Q: The target is gluconokinase: MIIILMGVAGSGKTTIGQALATALGWPFYDGDDFHPPANIDKMTRGIPLTDADRDPWLRAIHAHMTALTQRQQPAVVACSALKQMYREP
The starting antibody Fv, with heavy (HC) and light (LC) chains each numbered sequentially, is: VH: EVKLVESGGGLVQPGGSLKLSCATSGFSSNRLILYWVRQNSEKRLEWVAFIIVRANLAFYADIVKGRFTISRDNAKNTLYLQMSRLKSEDTAMYYCTRGRSGPGPIVELEFHSHDWGQGTLVTVSA VL: DIQMTQTTSSLSASLGDRVTISCRASQDIEDELNWYQQKPDGTVKLLIFYTDELHSGVPSRFSGSGSGTDYSLTISNLEQEDIATYFCQQLYDVPTTFGGGTKLEIL

Predicted complex (target, then binder):
Amino acid sequence: MIIILMGVAGSGKTTIGQALATALGWPFYDGDDFHPPANIDKMTRGIPLTDADRDPWLRAIHAHMTALTQRQQPAVVACSALKQMYREP
Amino acid sequence: EVKLVESGGGLVQPGGSLKLSCATSGFSSNRLILYWVRQNSEKRLEWVAFIIVRANLAFYADIVKGRFTISRDNAKNTLYLQMSRLKSEDTAMYYCTRGRSGPGPIVELEFHSHDWGQGTLVTVSA
Amino acid sequence: DIQMTQTTSSLSASLGDRVTISCRASQDIEDELNWYQQKPDGTVKLLIFYTDELHSGVPSRFSGSGSGTDYSLTISNLEQEDIATYFCQQLYDVPTTFGGGTKLEIL
Repeated sequence: MIIILMGVAGSGKTTIGQALATALGWPFYDGDDFHPPANIDKMTRGIPLTDADRDPWLRAIHAHMTALTQRQQPAVVACSALKQMYREP
Repeated sequence: EVKLVESGGGLVQPGGSLKLSCATSGFSSNRLILYWVRQNSEKRLEWVAFIIVRANLAFYADIVKGRFTISRDNAKNTLYLQMSRLKSEDTAMYYCTRGRSGPGPIVELEFHSHDWGQGTLVTVSA
Repeated sequence: DIQMTQTTSSLSASLGDRVTISCRASQDIEDELNWYQQKPDGTVKLLIFYTDELHSGVPSRFSGSGSGTDYSLTISNLEQEDIATYFCQQLYDVPTTFGGGTKLEIL
């Protein structure tokens, strides 16, 4: 089982996600940690990401979650932009 | 059919205690977030508490911390709000709400209040 | 805490009108915004989540828009059943907070 936190972004998402992972005894992953360096550079400069910028990021998150599911490893994942990925399967 | 039915409201004196119940039916709450939200006489909505049922993990608004306790009895399909040291500003209609989650091995915990009960009135007055 | 402001507390309009209800956040909430309808009998329903996503069963005459700190709910072709109070809610940070509501009346 993988629990994805949606609808609470910013500091609240990390705080709730870490607390939930601790309570369940599961690893916690921040979806923003899967951004390629180019995206991190844009976000640091305040430049909005395009859909093309998000594509490799979403693929990395999807690959990670697939690997967790195949290993039957539970986890908590926090991600501010996952709504688009799960609405456009 | 999803149903949320609140009860236990009433008139109580300042400093008193009251326990609200919310009977839930229609789906398992194990994959859900359950909420208490209140509406005062000026019609302002205020979040009170939520519980992530899977982990029995509760969060509270600062103004109720230490006075209110949210809990879930899964065997009875009931959400509770234990209220202590009540103040006049706690006078409100108290709503029980729930989020939704997707099926399968990936659970999306949505913090939206998709379904609302009818409310139960709490009046704190001398 | 993030303050949500609905500057218009009451709004009157005619059947068939297009009305827009505004909601402003005290900081960027990155589109984490819901709209709720409370009927005069007290019944509350979710209309829109994530700024512009229509909840299941909500008529298409309802729409949401906005970004950053400024958000709007639009009702096209106003109908009698749209008499209600409309609330915005941010879910960007805890505590999640609501706007003060905008009461819609039909002339």

A: All structures and binding effects here are computed, not measured.

Q: Would you expect HC I106→V + LC D93→N to destabilise the complex?

A: No, predicted stability stays about the same. In CDR-H3, the shorter valine keeps target I4 but loses M65. In CDR-L3, asparagine gives up a hydrogen bond to the backbone of target G12. Neither lost contact seems essential, and the starting design remains the template.

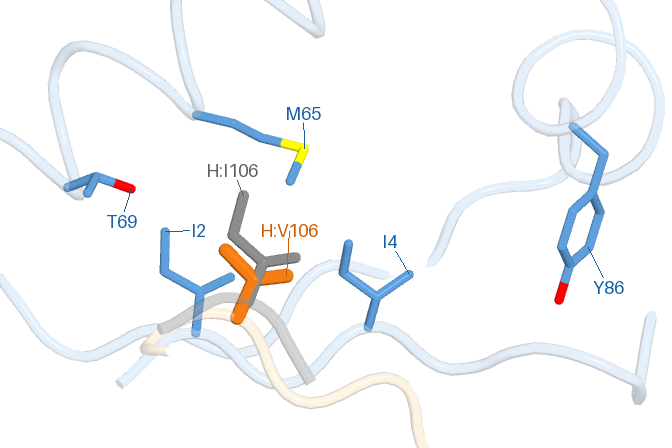
HC I106→V near target I4 and M65, with the old side chain gray, the new one orange and target residues blue. In every panel, a dashed line is a polar contact in that particular model; the text goes by what most predictions agree on, which may be fewer bonds.

Q: Imagine the template with HC V107→I + HC L109→F + LC E32→A + LC L91→A. How would its affinity compare?

A: Predicted affinity is comparable, so the template stands. Both CDR-H3 positions keep their backbone hydrogen bonds along the target's I2–M6 stretch, and phenylalanine also reaches target L20. The alanines only graze target G7–A9, so gains and losses may cancel.

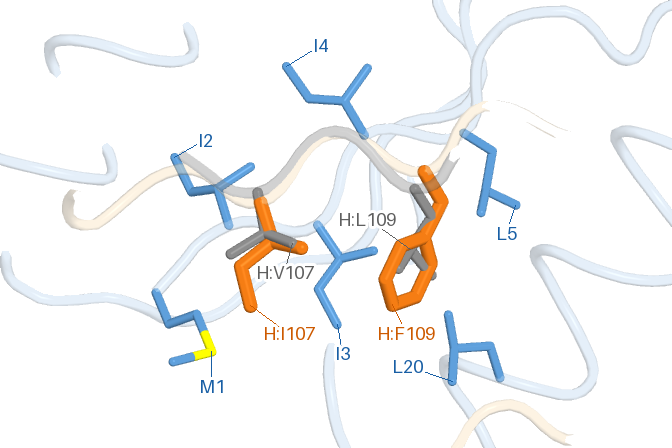
HC V107→I + HC L109→F beside target M1–L5 and L20.

Q: Does HC L57→F + HC P105→T + HC F111→Y + LC D93→P lose affinity?

A: Yes, predicted affinity falls, and the template stays. Originally, HC L57 rests against target A19 and L20, HC F111 against L5, V8 and I16, and HC P105 and LC D93 bond to the target's backbone. The variant cannot be placed reliably, so contacts cannot identify the cause.

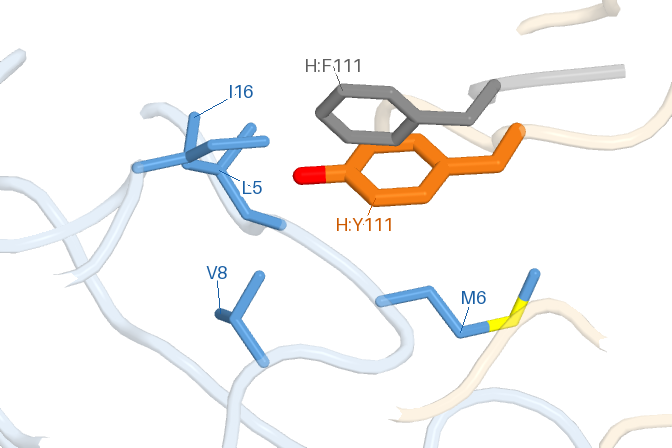
HC F111→Y with target L5, M6, V8 and I16.

Q: What is the impact of HC I106→R + HC E108→V + LC L91→D + LC P95→A on binding strength?

A: Predicted strength increases, making this the template. HC R106 keeps target M65 but releases I4. HC V108 lies against target I4 and M6, greasy neighbours that plausibly suit it better than glutamate, which touched M6 and Y86. LC 91 trades a backbone bond with target V8 for one with K13, which also gains a salt bridge from LC E32 and contact with HC F111. LC A95 makes no lasting contact. No change can be credited individually.

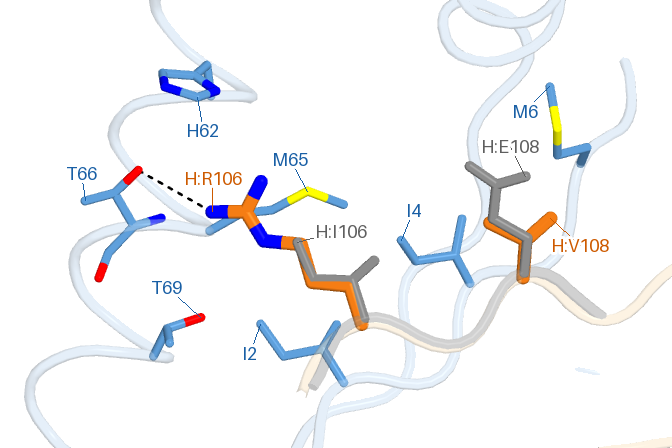
HC I106→R + HC E108→V near target I4, M6 and M65.

Q: What would you expect LC E32→L + LC Y92→F to do to binding?

A: Probably little, leaving the template in place. Leucine exchanges the salt bridge with target K13 for contact with L82, while phenylalanine keeps V8 and adds S11. New salt bridges from LC D31 and D52 to target K83 may compensate.

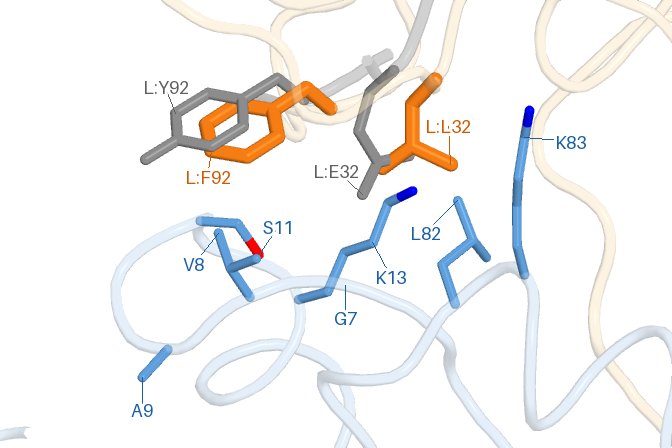
LC E32→L + LC Y92→F near target V8, S11, K13 and L82.

Q: Would HC V108→I + LC E30→W destabilise the complex?

A: No, stability likely stays similar, and neither is kept. Isoleucine retains target I4 and swaps M6 for L82 and Y86. Tryptophan, in CDR-L1, touches target V8 as glutamate did. The extra bulk appears tolerated but unrewarded.

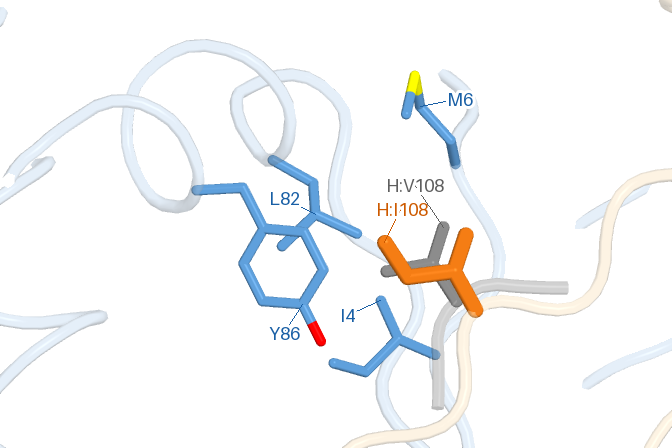
HC V108→I among target I4, M6, L82 and Y86.

Q: Suppose the template carries HC R54→I + LC T51→A. How does affinity compare?

A: Predicted affinity is higher, and both enter the template. In CDR-H2, arginine lay against target M1 and W26; isoleucine meets M1 and I3, a nonpolar patch that plausibly prefers an uncharged partner. HC L109 regains target L5, and HC E110 hydrogen-bonds to Y86. LC 51 has no lasting contact either way, but could contribute indirectly.

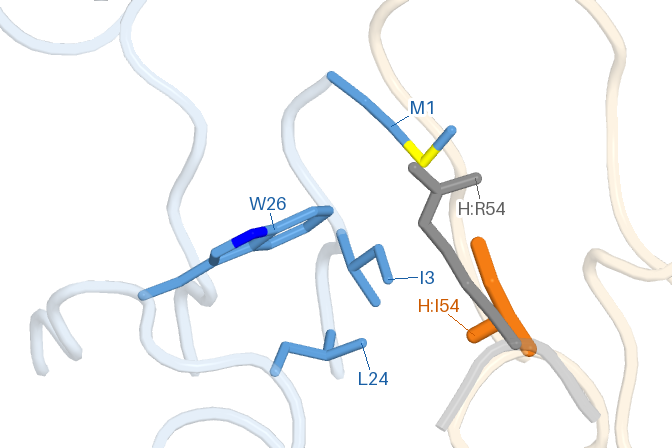
HC R54→I near target M1, I3, L24 and W26.

Q: Does HC I54→V + HC E110→S + LC D91→I + LC V94→D lose affinity?

A: Yes, affinity is predicted to drop, so the template holds. HC V54 only brushes target M1 and I3, and HC S110 loses the Y86 bond. LC I91 touches target G7 instead of bonding to K13. LC D94 loses target G12 and T15 and puts a charge beside hydrophobic I16. Any of these could matter.

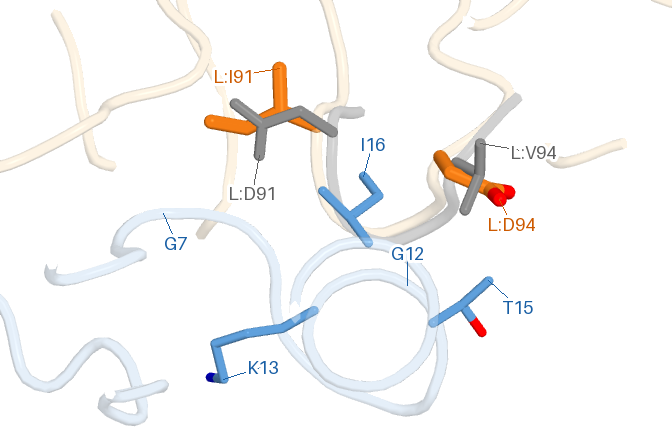
LC D91→I + LC V94→D near target G7, G12, K13, T15 and I16.

Q: How does LC E30→D + LC Y50→F affect binding strength?

A: Predicted strength is essentially unaffected, and the template is unchanged. Aspartate keeps target V8, and phenylalanine, in CDR-L2, keeps M6. Both add contact with target K83, without evident benefit. The tyrosine hydroxyl looks dispensable.

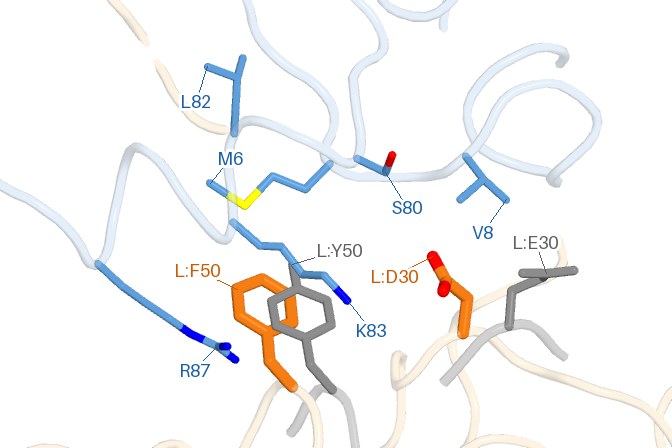
LC E30→D + LC Y50→F near target M6, V8 and K83.

Q: What might HC I52→Y + HC F111→L do to binding?

A: Probably weaken it greatly, so neither is kept. Tyrosine, in CDR-H2, adds target I16 to the existing L20 contact, while leucine keeps K13 and I16 but no longer reaches L5. HC F50 also loses target I16, and LC V94 loses T15. Crowding at one position and underfilling at the other could disrupt this hydrophobic cluster.

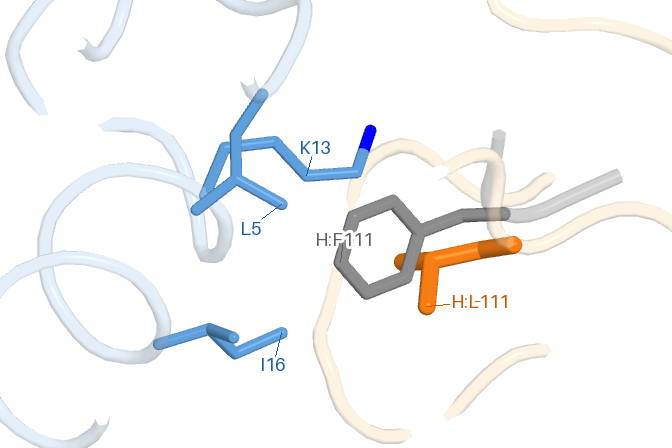
HC F111→L with target L5, K13 and I16.

Q: Would you expect HC L57→W + LC E30→F to destabilise the complex?

A: Yes, it is likely destabilised severely, and the template stays. Tryptophan still touches target A19 and L20, and phenylalanine still touches V8, so the contacts explain little. Since LC 30 accepted tryptophan earlier, excess bulk at HC 57, against the target helix, is the likelier cause.

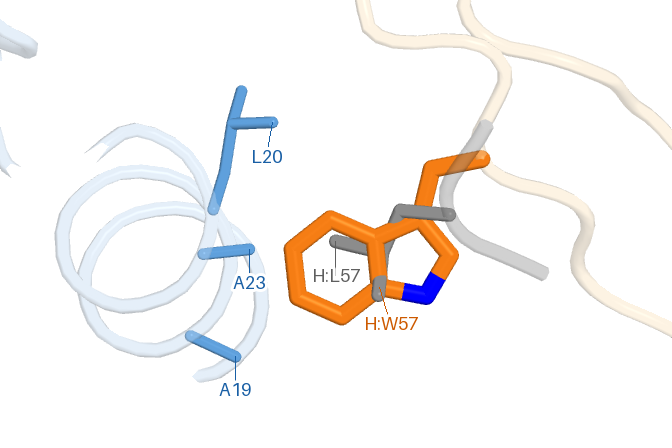
HC L57→W beside target A19, L20 and A23.

Q: Picture the template with HC L57→D + LC Y92→F. How does affinity compare?

A: Predicted affinity is lower, so these are dropped. Aspartate scarcely reaches target A19 and L20, where leucine sat snugly. Phenylalanine preserves tyrosine's contacts with target V8, S11 and G12 and was tolerated before. That points to the short, charged residue on a nonpolar surface.

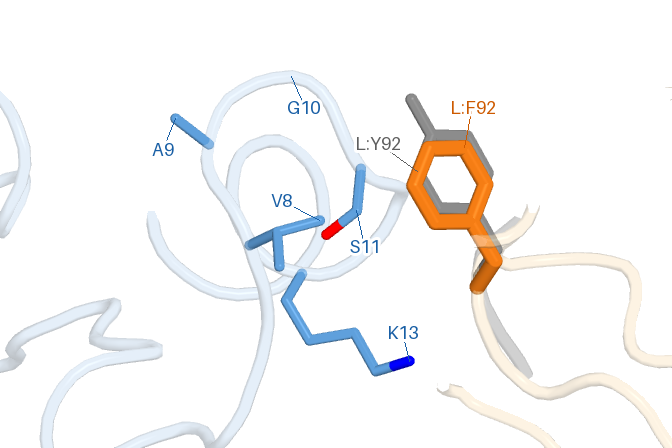
LC Y92→F near target V8, S11 and K13.

Q: Does HC P105→F + LC Y50→M lose affinity?

A: No, predicted affinity is preserved, and the template stands. Phenylalanine keeps the backbone bond to target I2 and adds packing against M1, I2, T69 and Q72. Methionine shifts from target M6 to K83, and HC E110 loses its Y86 bond, perhaps offsetting the added contact.

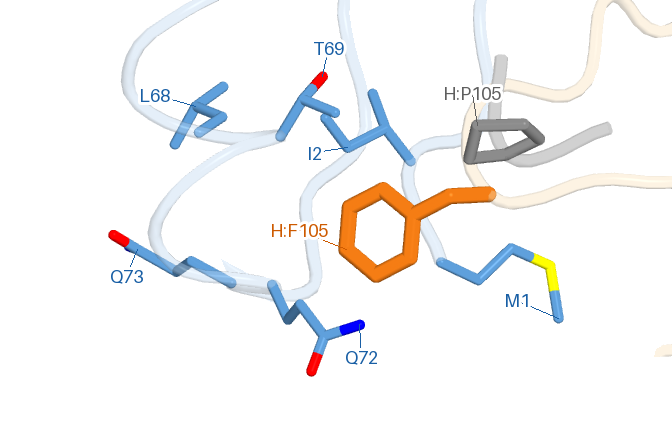
HC P105→F near target M1, I2, T69 and Q72.

Q: What is the impact of HC G102→T + HC S113→M?

A: Predicted binding strength increases, and this becomes the template. Neither CDR-H3 position holds a lasting target contact before or after, so contacts do not explain the gain. Replacing a flexible glycine might steady the loop, but that is conjecture.

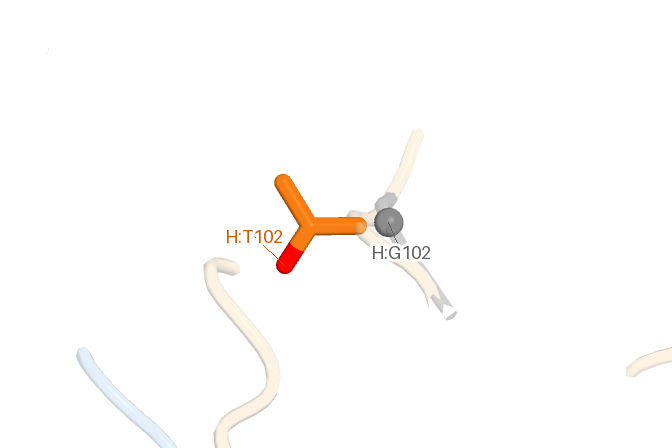
HC G102→T, with no target residue close enough to show.

Q: What would you expect from LC Y50→G + LC D91→G?

A: Probably weaker binding, so the template is retained. LC 50 loses target M6, and LC 91 loses its bond to K13. HC F111 shifts from target K13 to V8, as in the trial containing LC D91→I, suggesting that aspartate helps organise this region. Glycines may also loosen both loops.

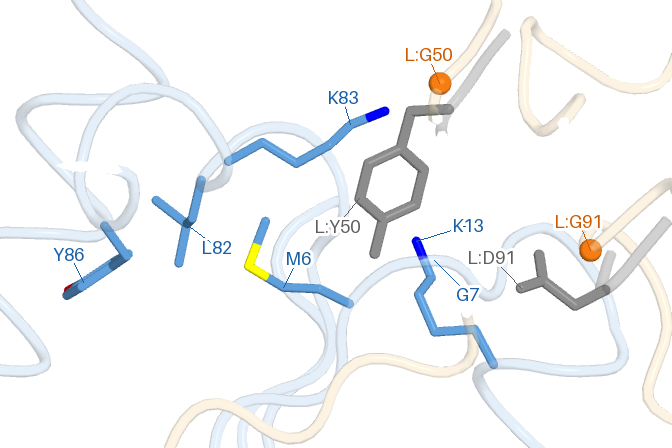
LC Y50→G + LC D91→G near target M6, G7, K13 and K83.

Q: Would LC Y92→W + LC D93→S destabilise the complex?

A: No, stability likely stays about the same, and neither is kept. Tryptophan trades target V8 for G10 while retaining S11 and the backbone bond to G12, which needs no particular ring. Serine, like aspartate, only skims target G12.

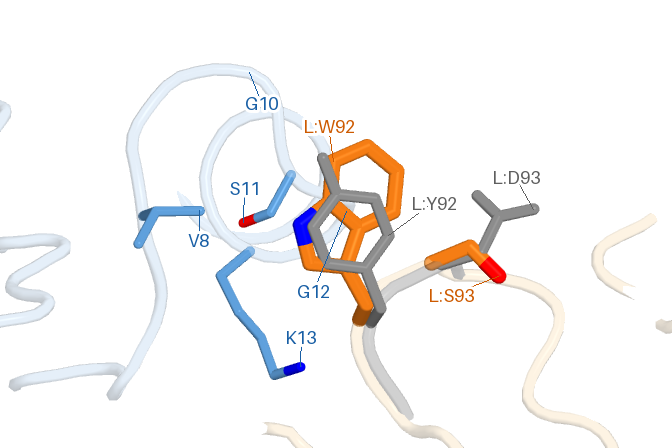
LC Y92→W + LC D93→S along target V8 and G10–K13.

Q: Which design is best overall?

A: The template carrying HC R54→I + HC G102→T + HC I106→R + HC E108→V + HC S113→M + LC T51→A + LC L91→D + LC P95→A. Its predicted binding is far better than the start's, with moderate confidence in the modelled interface.

Its sequence is: VH: EVKLVESGGGLVQPGGSLKLSCATSGFSSNRLILYWVRQNSEKRLEWVAFIIVIANLAFYADIVKGRFTISRDNAKNTLYLQMSRLKSEDTAMYYCTRGRSTPGPRVVLEFHMHDWGQGTLVTVSA VL: DIQMTQTTSSLSASLGDRVTISCRASQDIEDELNWYQQKPDGTVKLLIFYADELHSGVPSRFSGSGSGTDYSLTISNLEQEDIATYFCQQDYDVATTFGGGTKLEIL

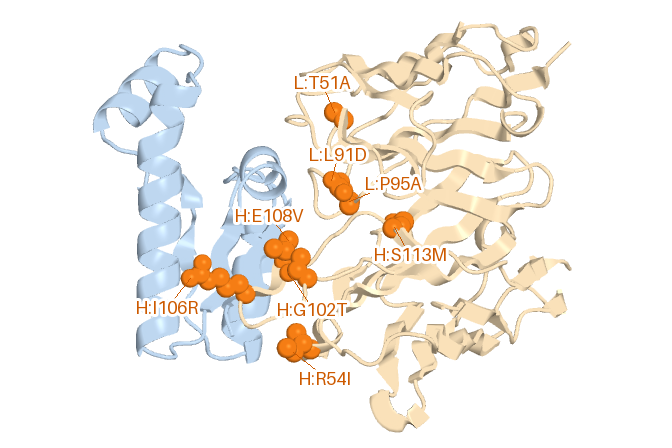
The whole final complex, with the target pale blue, the binder pale orange and side chains that differ from the start as orange spheres.

Q: What does this target want from a binder?

A: The predictions favor a CDR-H3 that pairs its backbone with the target's I2–I4 strand through HC 105, 107 and 109, with hydrophobic side chains at HC 107–109 and phenylalanine at HC 111 reaching target L5 and I16. They favor medium aliphatic residues at HC 52, 54 and 57, facing target M1, I3, A19 and L20, and valine at LC 94 beside I16. Threonine at HC 102 and methionine at HC 113 are favored as a pair, for unclear reasons.

On the polar side, they favor aspartate at LC 91 near target K13. Acidic LC 31, 32, 52 and 53 meet target K13, K83 and R87, though LC 32 appears replaceable. LC 92 accepts different aromatic rings, and LC 93 is fairly permissive.

They argue against bulk or negative charge at HC 57, enlarging HC 52 while shrinking HC 111, and glycines at LC 50 and 91. Every trial combines changes, so these preferences for individual positions remain inferences.